Engineer: The target is an HTH LytTR-type domain-containing protein from Rudanella, possibly just one domain of it: MLCSSPLQKPMLAGKDQSAYLRIPGYKNRLTVDQIVWVQGDGNYCRIHLVNGRQIMISQTLKVMEGILPQLTRIHKSSMVNPGHVQDIHTLPGHHTGSVRLTGGVELSVARRRLDGVMALFRQPQMA

The starting binder is a nanobody, numbered sequentially: EVQLVESGGGVVQPGGSLRLSCVASRIDYSLSLMAWYRQTPGNQRDWLATIISGDETYYADSVKGRFTVSRDNAKNTVYLQMNSLRPEDTALYYCRDGYLGYWGQGTLVTVSS

The predicted pose of the binder on its target:
């Protein structure tokens, strides 16, 4: 007889911007727009919410990346909600960068991911 | 595909007010995470305000207290109420969808005496 827990994992439901995450043992719906970013910590993740609360999940960041396709991986230890990215800051010549998120959190972008992150948030140059 | 259309821009004197609108083209498209930006020639777009589901709002320091973002889901519309306008608020104003990252075409606001 297989144990049904603790291997339960969060599930995404709903469509588009109305999507929400169901978390085992957590009764409230968590709409994706409340999620600012997800922090990986080995075999656990910490979901950072817009109201400052955090939810611990017994899943790797890689697993959570598959569950939350709306979020963008920016670093080995973090993925962000693109809708919560306010600014992108870069250091010319160093190919390094960071993002500022709703609530003021600033996170590093991995060097190899910078071009892709820039493309998601790049504003067209005015002619 | 979703199209976002801004409107309500115009010419206004310093201290004046304008209300911008951003209308989504799809009736069944949720406007749960939306943001306003502005841009002057030669500069990057500056973030101004964000609204999420439950009508929680967040503002850049430069506009806090003067600008208010709101939403009417029945009309698929997000608004930016701009009060106490200053010459430095002159810019092309854009709304942005936080789900797919679509931008509108912008509406021009000019604040001059």
């Amino acid at each position: 007889m297989l144990c049904s827990s603790p291997l339960q994992k969060p599930m995404l439901a709903g469509k588009d911007q109305s999507a929400y995450l169901r978390i085992p043992g957590y009764k409230n719906r968590l709409t994706v727009d409340q999620i600012v970013w997800v922090q990986g910590d080995g075999n656990y993740c910490r979901i950072h919410l817009v109201n400052g609360r955090q939810i611990m999940i017994s899943q790797t960041l890689k697993v959570m990346e598959g569950i939350l396709p709306q979020l963008t991986r920016i670093h080995k230890s973090s993925m962000v909600n693109p809708g919560h990215v306010q600014d992108i800051h870069t250091l010319p010549g160093h190919h390094t960068g960071s993002v500022r998120l709703t609530g003021g959190v600033e996170l590093s972008v991995a060097r190899r991911r910078l071009d892709g992150v820039m493309a998601l948030f790049r504003q067209p140059q005015m002619a | 595909e979703v199209q976002l259309v801004e409107s309500g821009g115009g010419v206004v004197q310093p201290g004046g007010s304008l209300r911008l609108s951003c209308v989504a083209s799809r009736i069944d498209y949720s406007l749960s995470l939306m943001a306003w930006y502005r841009q002057t020639p030669g500069n990057q777009r500056d973030w101004l305000a964000t609204i999420i589901s439950g009508d929680e709002t967040y503002y850049a320091d430069s506009v806090k207290g003067r600008f208010t973002v709101s939403r009417d889901n029945a009309k698929n519309t997000v608004y930016l109420q701009m009060n106490s306008l200053r010459p430095e608020d002159t810019a092309l104003y854009y709304c942005r969808d936080g789900y797919l990252g679509y931008w509108g075409q912008g509406t021009l606001v000019t604040v001059s005496s």

Analyst: All structures and effects here are computed, and none is confirmed by experiment.

Engineer: Can the binder's CDR1 mutation L33→F be regarded as beneficial for predicted binding?

Analyst: Yes, and it carries forward. Leucine rests against target D33, G83 and H84. Phenylalanine keeps these and also reaches N81, so its broader ring probably fills the site better.

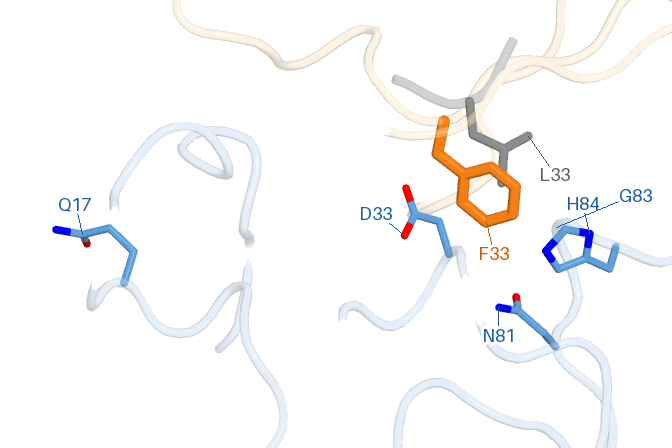
L33→F near target N81, G83 and H84, with the old side chain gray, the new one orange and target residues blue. These views use one predicted model apiece and draw its polar contacts as dashes; only those that persist from model to model count as bonds in the text.

Engineer: Is S30→D, also in CDR1, neutral for predicted binding?

Analyst: Yes. Serine has no steady contact here, whereas aspartate meets target Q17, and binder Y37 gains target F121. These additions bring no clear benefit, so serine stays.

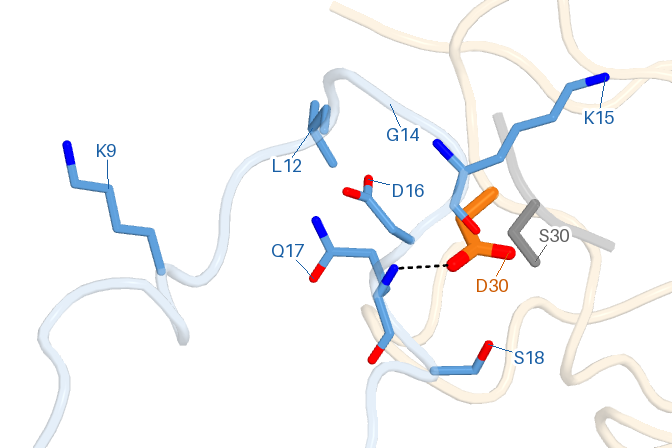
S30→D near target D16, Q17 and S18.

Engineer: Evaluate S53→H in CDR2 with R96→Y in CDR3.

Analyst: Predicted affinity falls sharply, and the pose shifts. Histidine meets target S18 and keeps the backbone hydrogen bond to target D33, but loses serine's other bonds to T31 and D33. Tyrosine only grazes the target, giving up arginine's bond to the P82 backbone and its packing against F121. Either loss could be responsible.

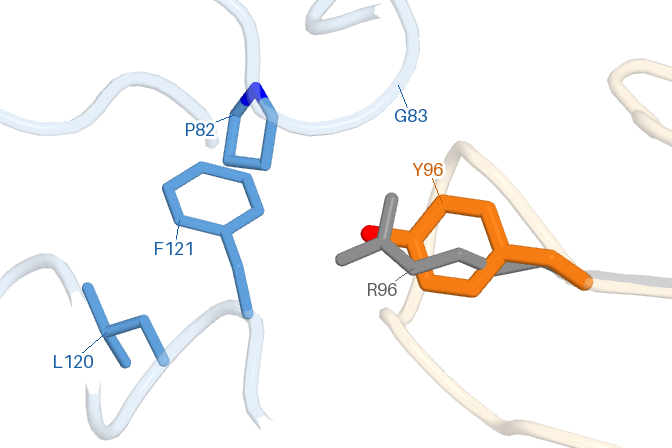
R96→Y near target P82, G83 and F121.

Engineer: Characterise the binding outcome of I52→P in CDR2.

Analyst: Binding is predicted to be impaired. Both residues touch target D33, but the binder repositions, with new contacts from Y58 and Y99. Proline's constrained backbone may distort the loop next to binder S53.

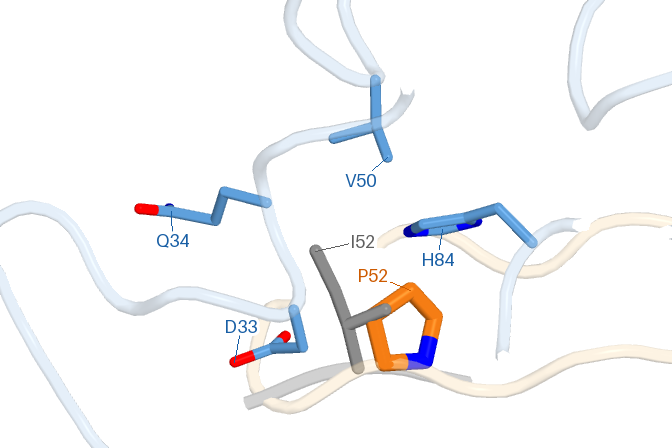
I52→P near target D33 and V50.

Engineer: Can D28→L in CDR1 with R96→F be regarded as beneficial?

Analyst: No, the pair is predicted to be very detrimental, leaving no reliable binding arrangement. Binder D28 has no steady contact, while R96 bonds to the target P82 backbone. Phenylalanine cannot donate that bond, a plausible cause, though it isn't tested alone.

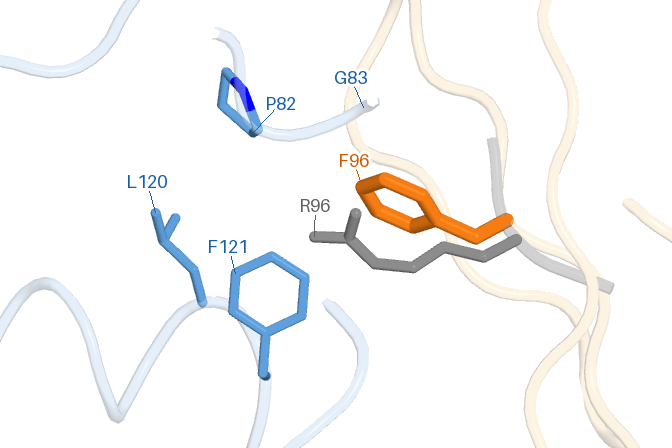
R96→F near target P82, L120 and F121.

Engineer: Is E56→D in CDR2 with G98→S in CDR3 neutral?

Analyst: No, it's predicted to be detrimental. Shortening residue 56 removes a faint contact with target V50. Serine presses against target G83, the pose moves, and binder F33 loses target N81. There may be little room for a side chain at 98.

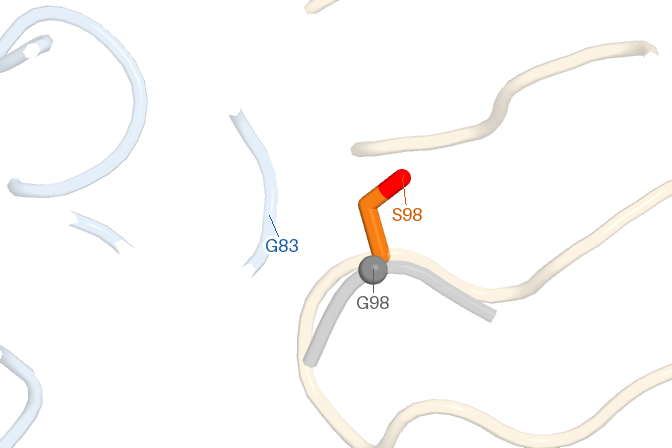
G98→S beside target G83.

Engineer: Evaluate S32→F in CDR1 with L100→R in CDR3.

Analyst: Predicted affinity increases, and both join F33 in the best design so far. Serine merely brushes target D33, whereas F32 lies against target Q17 and hydrogen-bonds to it through the backbone. Leucine has no steady partner, but R100 forms a salt bridge with the negatively charged target D16. Either or both could explain the gain.

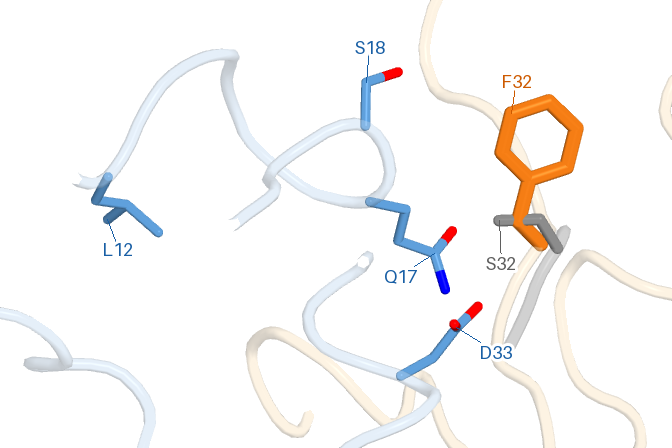
S32→F near target Q17, S18 and D33.

Engineer: Characterise the outcome of E56→R with Y58→G, both in CDR2.

Analyst: Predicted binding is severely impaired, and the complex becomes uncertain. Binder E56 only skims target V50, but Y58 covers V50 and T102. Glycine removes that aromatic surface, although the charge reversal at 56 could also matter.

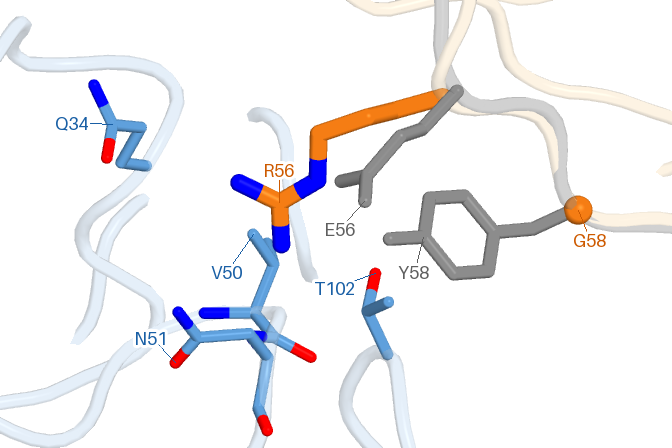
E56→R and Y58→G near target V50 and T102, overlaid on the earlier pose.

Engineer: Can Y29→L in CDR1 with I52→V be regarded as beneficial?

Analyst: No, predicted binding is far weaker, with no dependable placement. Binder Y29 rests on target D16 and Q17, and I52 on target D33. Both replacements are smaller and may leave gaps.

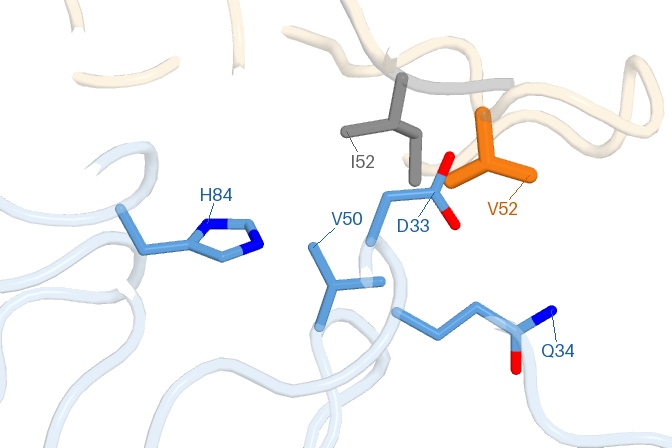
I52→V near target D33 and V50.

Engineer: Is I52→F with Y58→F neutral?

Analyst: No, it's predicted to be highly detrimental, and no convincing complex emerges. A ring at 52 may crowd target D33, while residue 58 loses its hydroxyl near target V50 and T102. Their effects can't be separated.

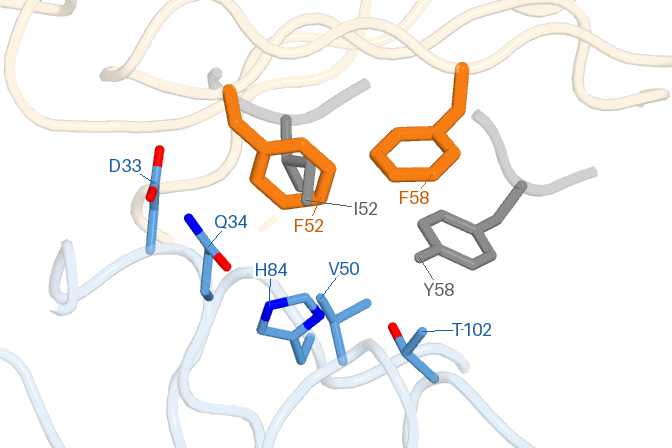
I52→F and Y58→F near target D33, V50 and T102.

Engineer: Evaluate I52→H with R96→W.

Analyst: Predicted affinity drops steeply, with the binder's position unresolved. Histidine puts a polar ring where isoleucine meets target D33. Rigid tryptophan probably cannot reproduce arginine's bonds to the backbone of target P82 and L120.

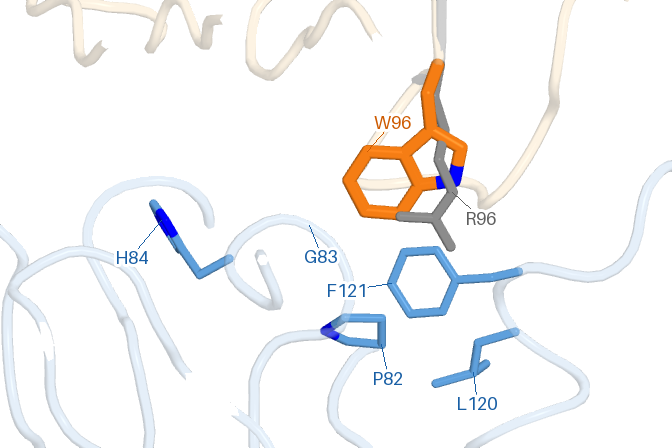
R96→W near target P82, L120 and F121, overlaid on the earlier pose.

Engineer: Characterise the outcome of G98→D.

Analyst: This mutation alone greatly impairs predicted binding and leaves no trustworthy pose. Binder G98 and target G83 hydrogen-bond backbone to backbone. Such a close approach probably leaves no space for aspartate, which also fits the setback in the serine variant.

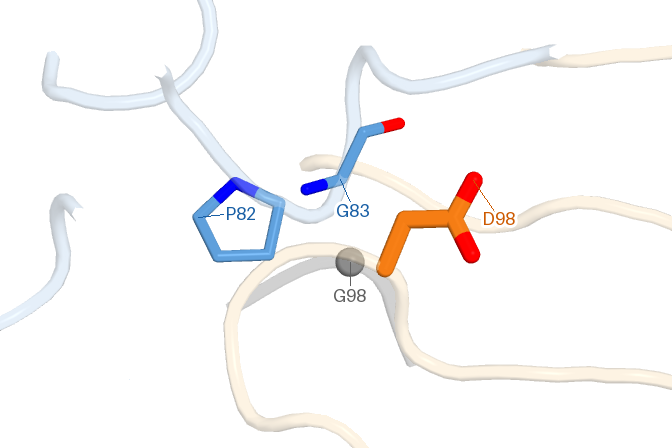
G98→D near target P82 and G83, overlaid on the earlier pose.

Engineer: Can S53→H with Y99→K in CDR3 be regarded as beneficial?

Analyst: No, it's predicted to be strongly detrimental. Histidine retains the bonds to target D33 this time and touches T31. Tyrosine spans target D16, Q17, A19, V32 and Q70, bonding to Q70, whereas lysine just grazes Q17. Binder R45 also loses its bond to target Q123. Neither mutation can be singled out.

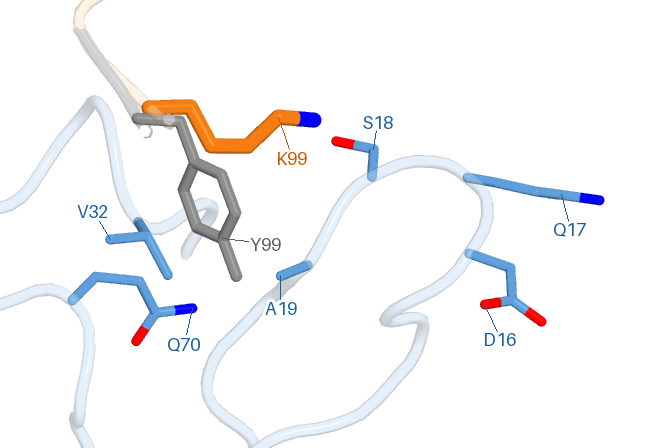
Y99→K near target D16, Q17 and Q70.

Engineer: Is F32→G with F33→L neutral?

Analyst: No, predicted binding weakens. Both positions lose their backbone bonds to target Q17, glycine scarcely reaches it, and leucine misses target N81. New bonds from binder S30 and W103 don't compensate. This agrees with the earlier preference for phenylalanine at 33.

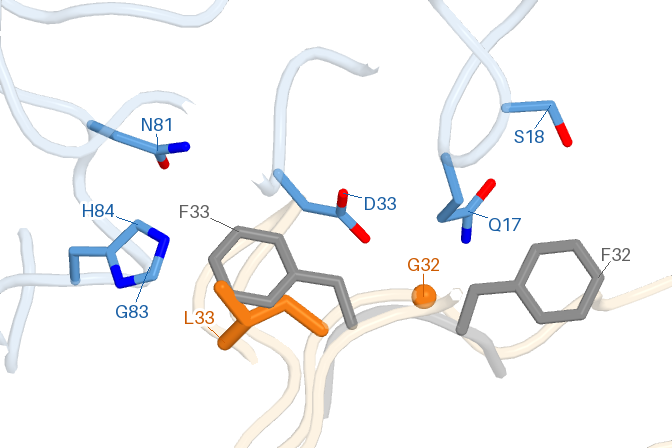
F32→G and F33→L near target Q17, N81 and H84.

Engineer: Evaluate Y99→R.

Analyst: There is no discernible effect on predicted affinity, so tyrosine stays. Arginine keeps only target Q17 from tyrosine's broad footprint, and the contacts don't explain this tolerance. It cautions against blaming the lysine variant's decline solely on losing tyrosine.

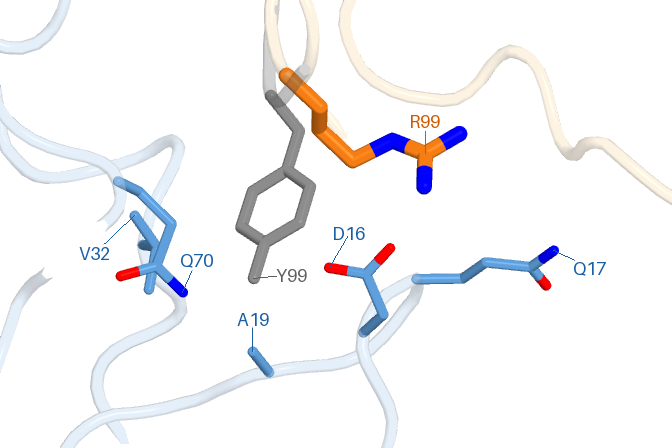
Y99→R near target D16, Q17 and Q70.

Engineer: Characterise the outcome of F33→T with Y99→S.

Analyst: Predicted binding is badly impaired. Threonine retains only target G83, and serine abandons tyrosine's patch to brush P82 and G83. The binder shifts, breaking bonds from its R45 to target Q123 and its R96 to target P82. Shrinking both side chains probably removes too much support.

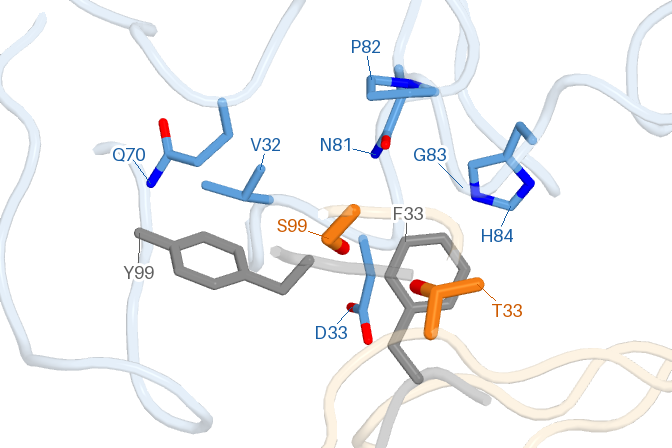
F33→T and Y99→S near target Q70, G83 and H84.

Engineer: Can F33→W with D97→N in CDR3 be regarded as beneficial?

Analyst: No, predicted binding deteriorates greatly, without a credible docking position. Tryptophan may be too large for phenylalanine's site by target N81 and H84. Asparagine removes a charge and may disturb binder D97's hydrogen bond to target Q17.

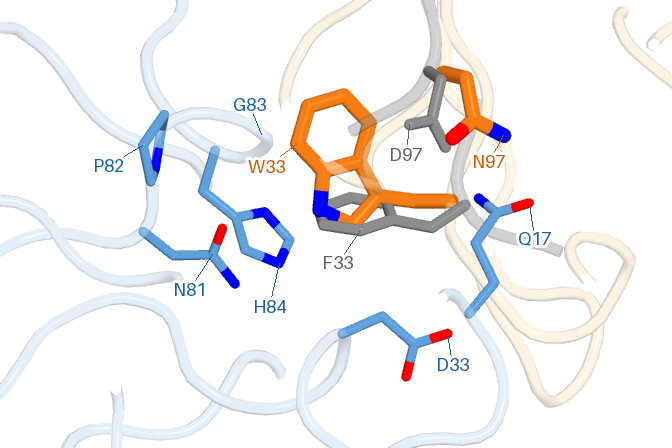
F33→W and D97→N near target Q17, N81 and H84, overlaid on the earlier pose.

Engineer: Is E56→I with G101→L in CDR3 neutral?

Analyst: No, it's predicted to be beneficial, and both carry forward. Glycine has no steady contact, while leucine settles against the nonpolar ring of target P82. Isoleucine gives up glutamate's faint touch on target V50, but binder I52 now reaches V50. Binder R96 loses its bond to P82, so that bond appears dispensable. Added hydrophobic packing may explain the gain, though neither mutation is isolated.

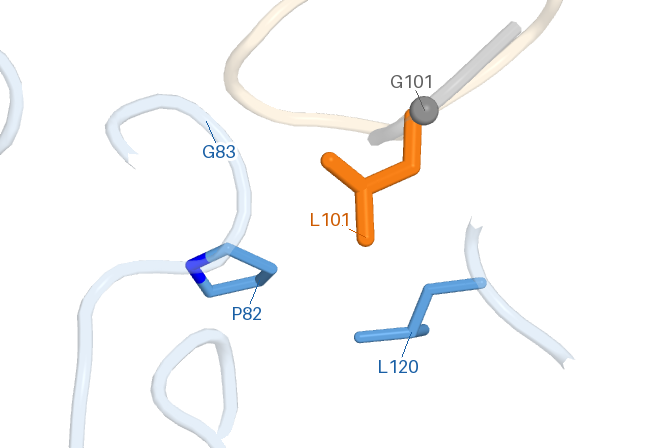
G101→L near target P82, G83 and L120.

Engineer: Evaluate F32→W with R96→W.

Analyst: Predicted affinity decreases sharply. W32 leaves target Q17 and hardly reaches D33. W96 rests on target F121 but lacks arginine's bond to the L120 backbone. The pose shifts, and binder Y29, F33 and D97 lose contacts with Q17, which new contacts from L31 and Y99 don't offset.

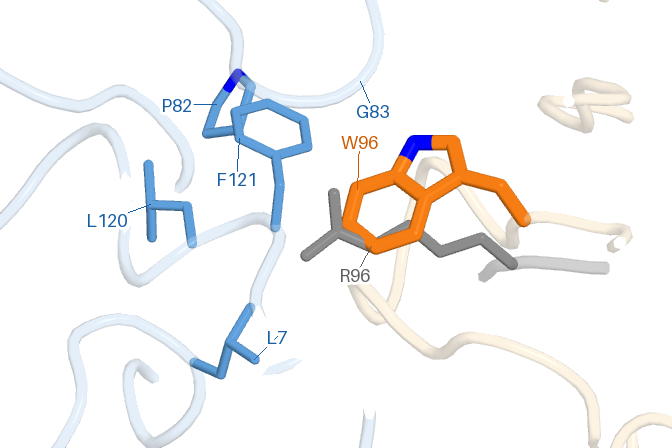
R96→W near target P82, L120 and F121.

Engineer: Which design is best overall?

Analyst: The one combining S32→F, L33→F, E56→I, L100→R and G101→L. Its modelled interface is confident, and it is predicted to bind far better than the start: EVQLVESGGGVVQPGGSLRLSCVASRIDYSLFFMAWYRQTPGNQRDWLATIISGDITYYADSVKGRFTVSRDNAKNTVYLQMNSLRPEDTALYYCRDGYRLYWGQGTLVTVSS

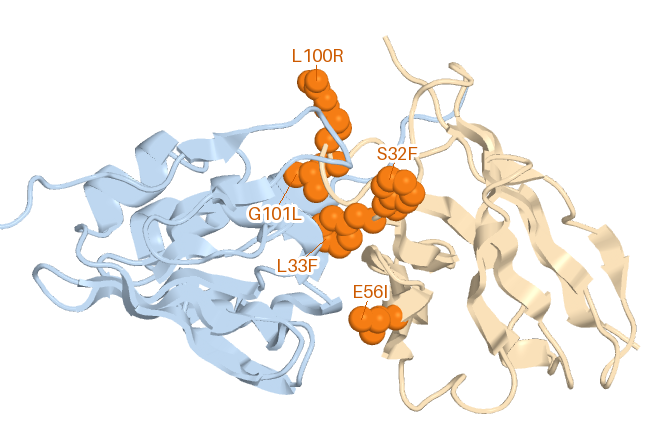
The final complex, with the target pale blue, the binder pale orange and side chains that differ from the start as orange spheres.

Engineer: What does this target want from a binder?

Analyst: The predictions favor enclosing target D16 and Q17 with aromatic side chains at binder 29 and 32, hydrogen bonding from D97, and a positive charge at 100. Position 99 accepts tyrosine or arginine. Around target N81 to H84, they favor phenylalanine at 33, glycine at 98 and leucine at 101, with R96 bonding to the target L120 backbone.

In CDR2, they favor I52 and Y58 for packing and a small, polar S53 facing target D33. Isoleucine at 56 accompanies a gain without a steady contact of its own. Framework Y37, R45, W47, Y94 and W103 extend the interface over target V85, Q86, F121, Q123 and P124, but are untested.

The clearest things to avoid are aspartate at 98 and proline at 52. Aromatics at 96, histidine at 53, other replacements at 52, and tryptophan at 32 or 33 also accompany large predicted losses, though only in paired mutations.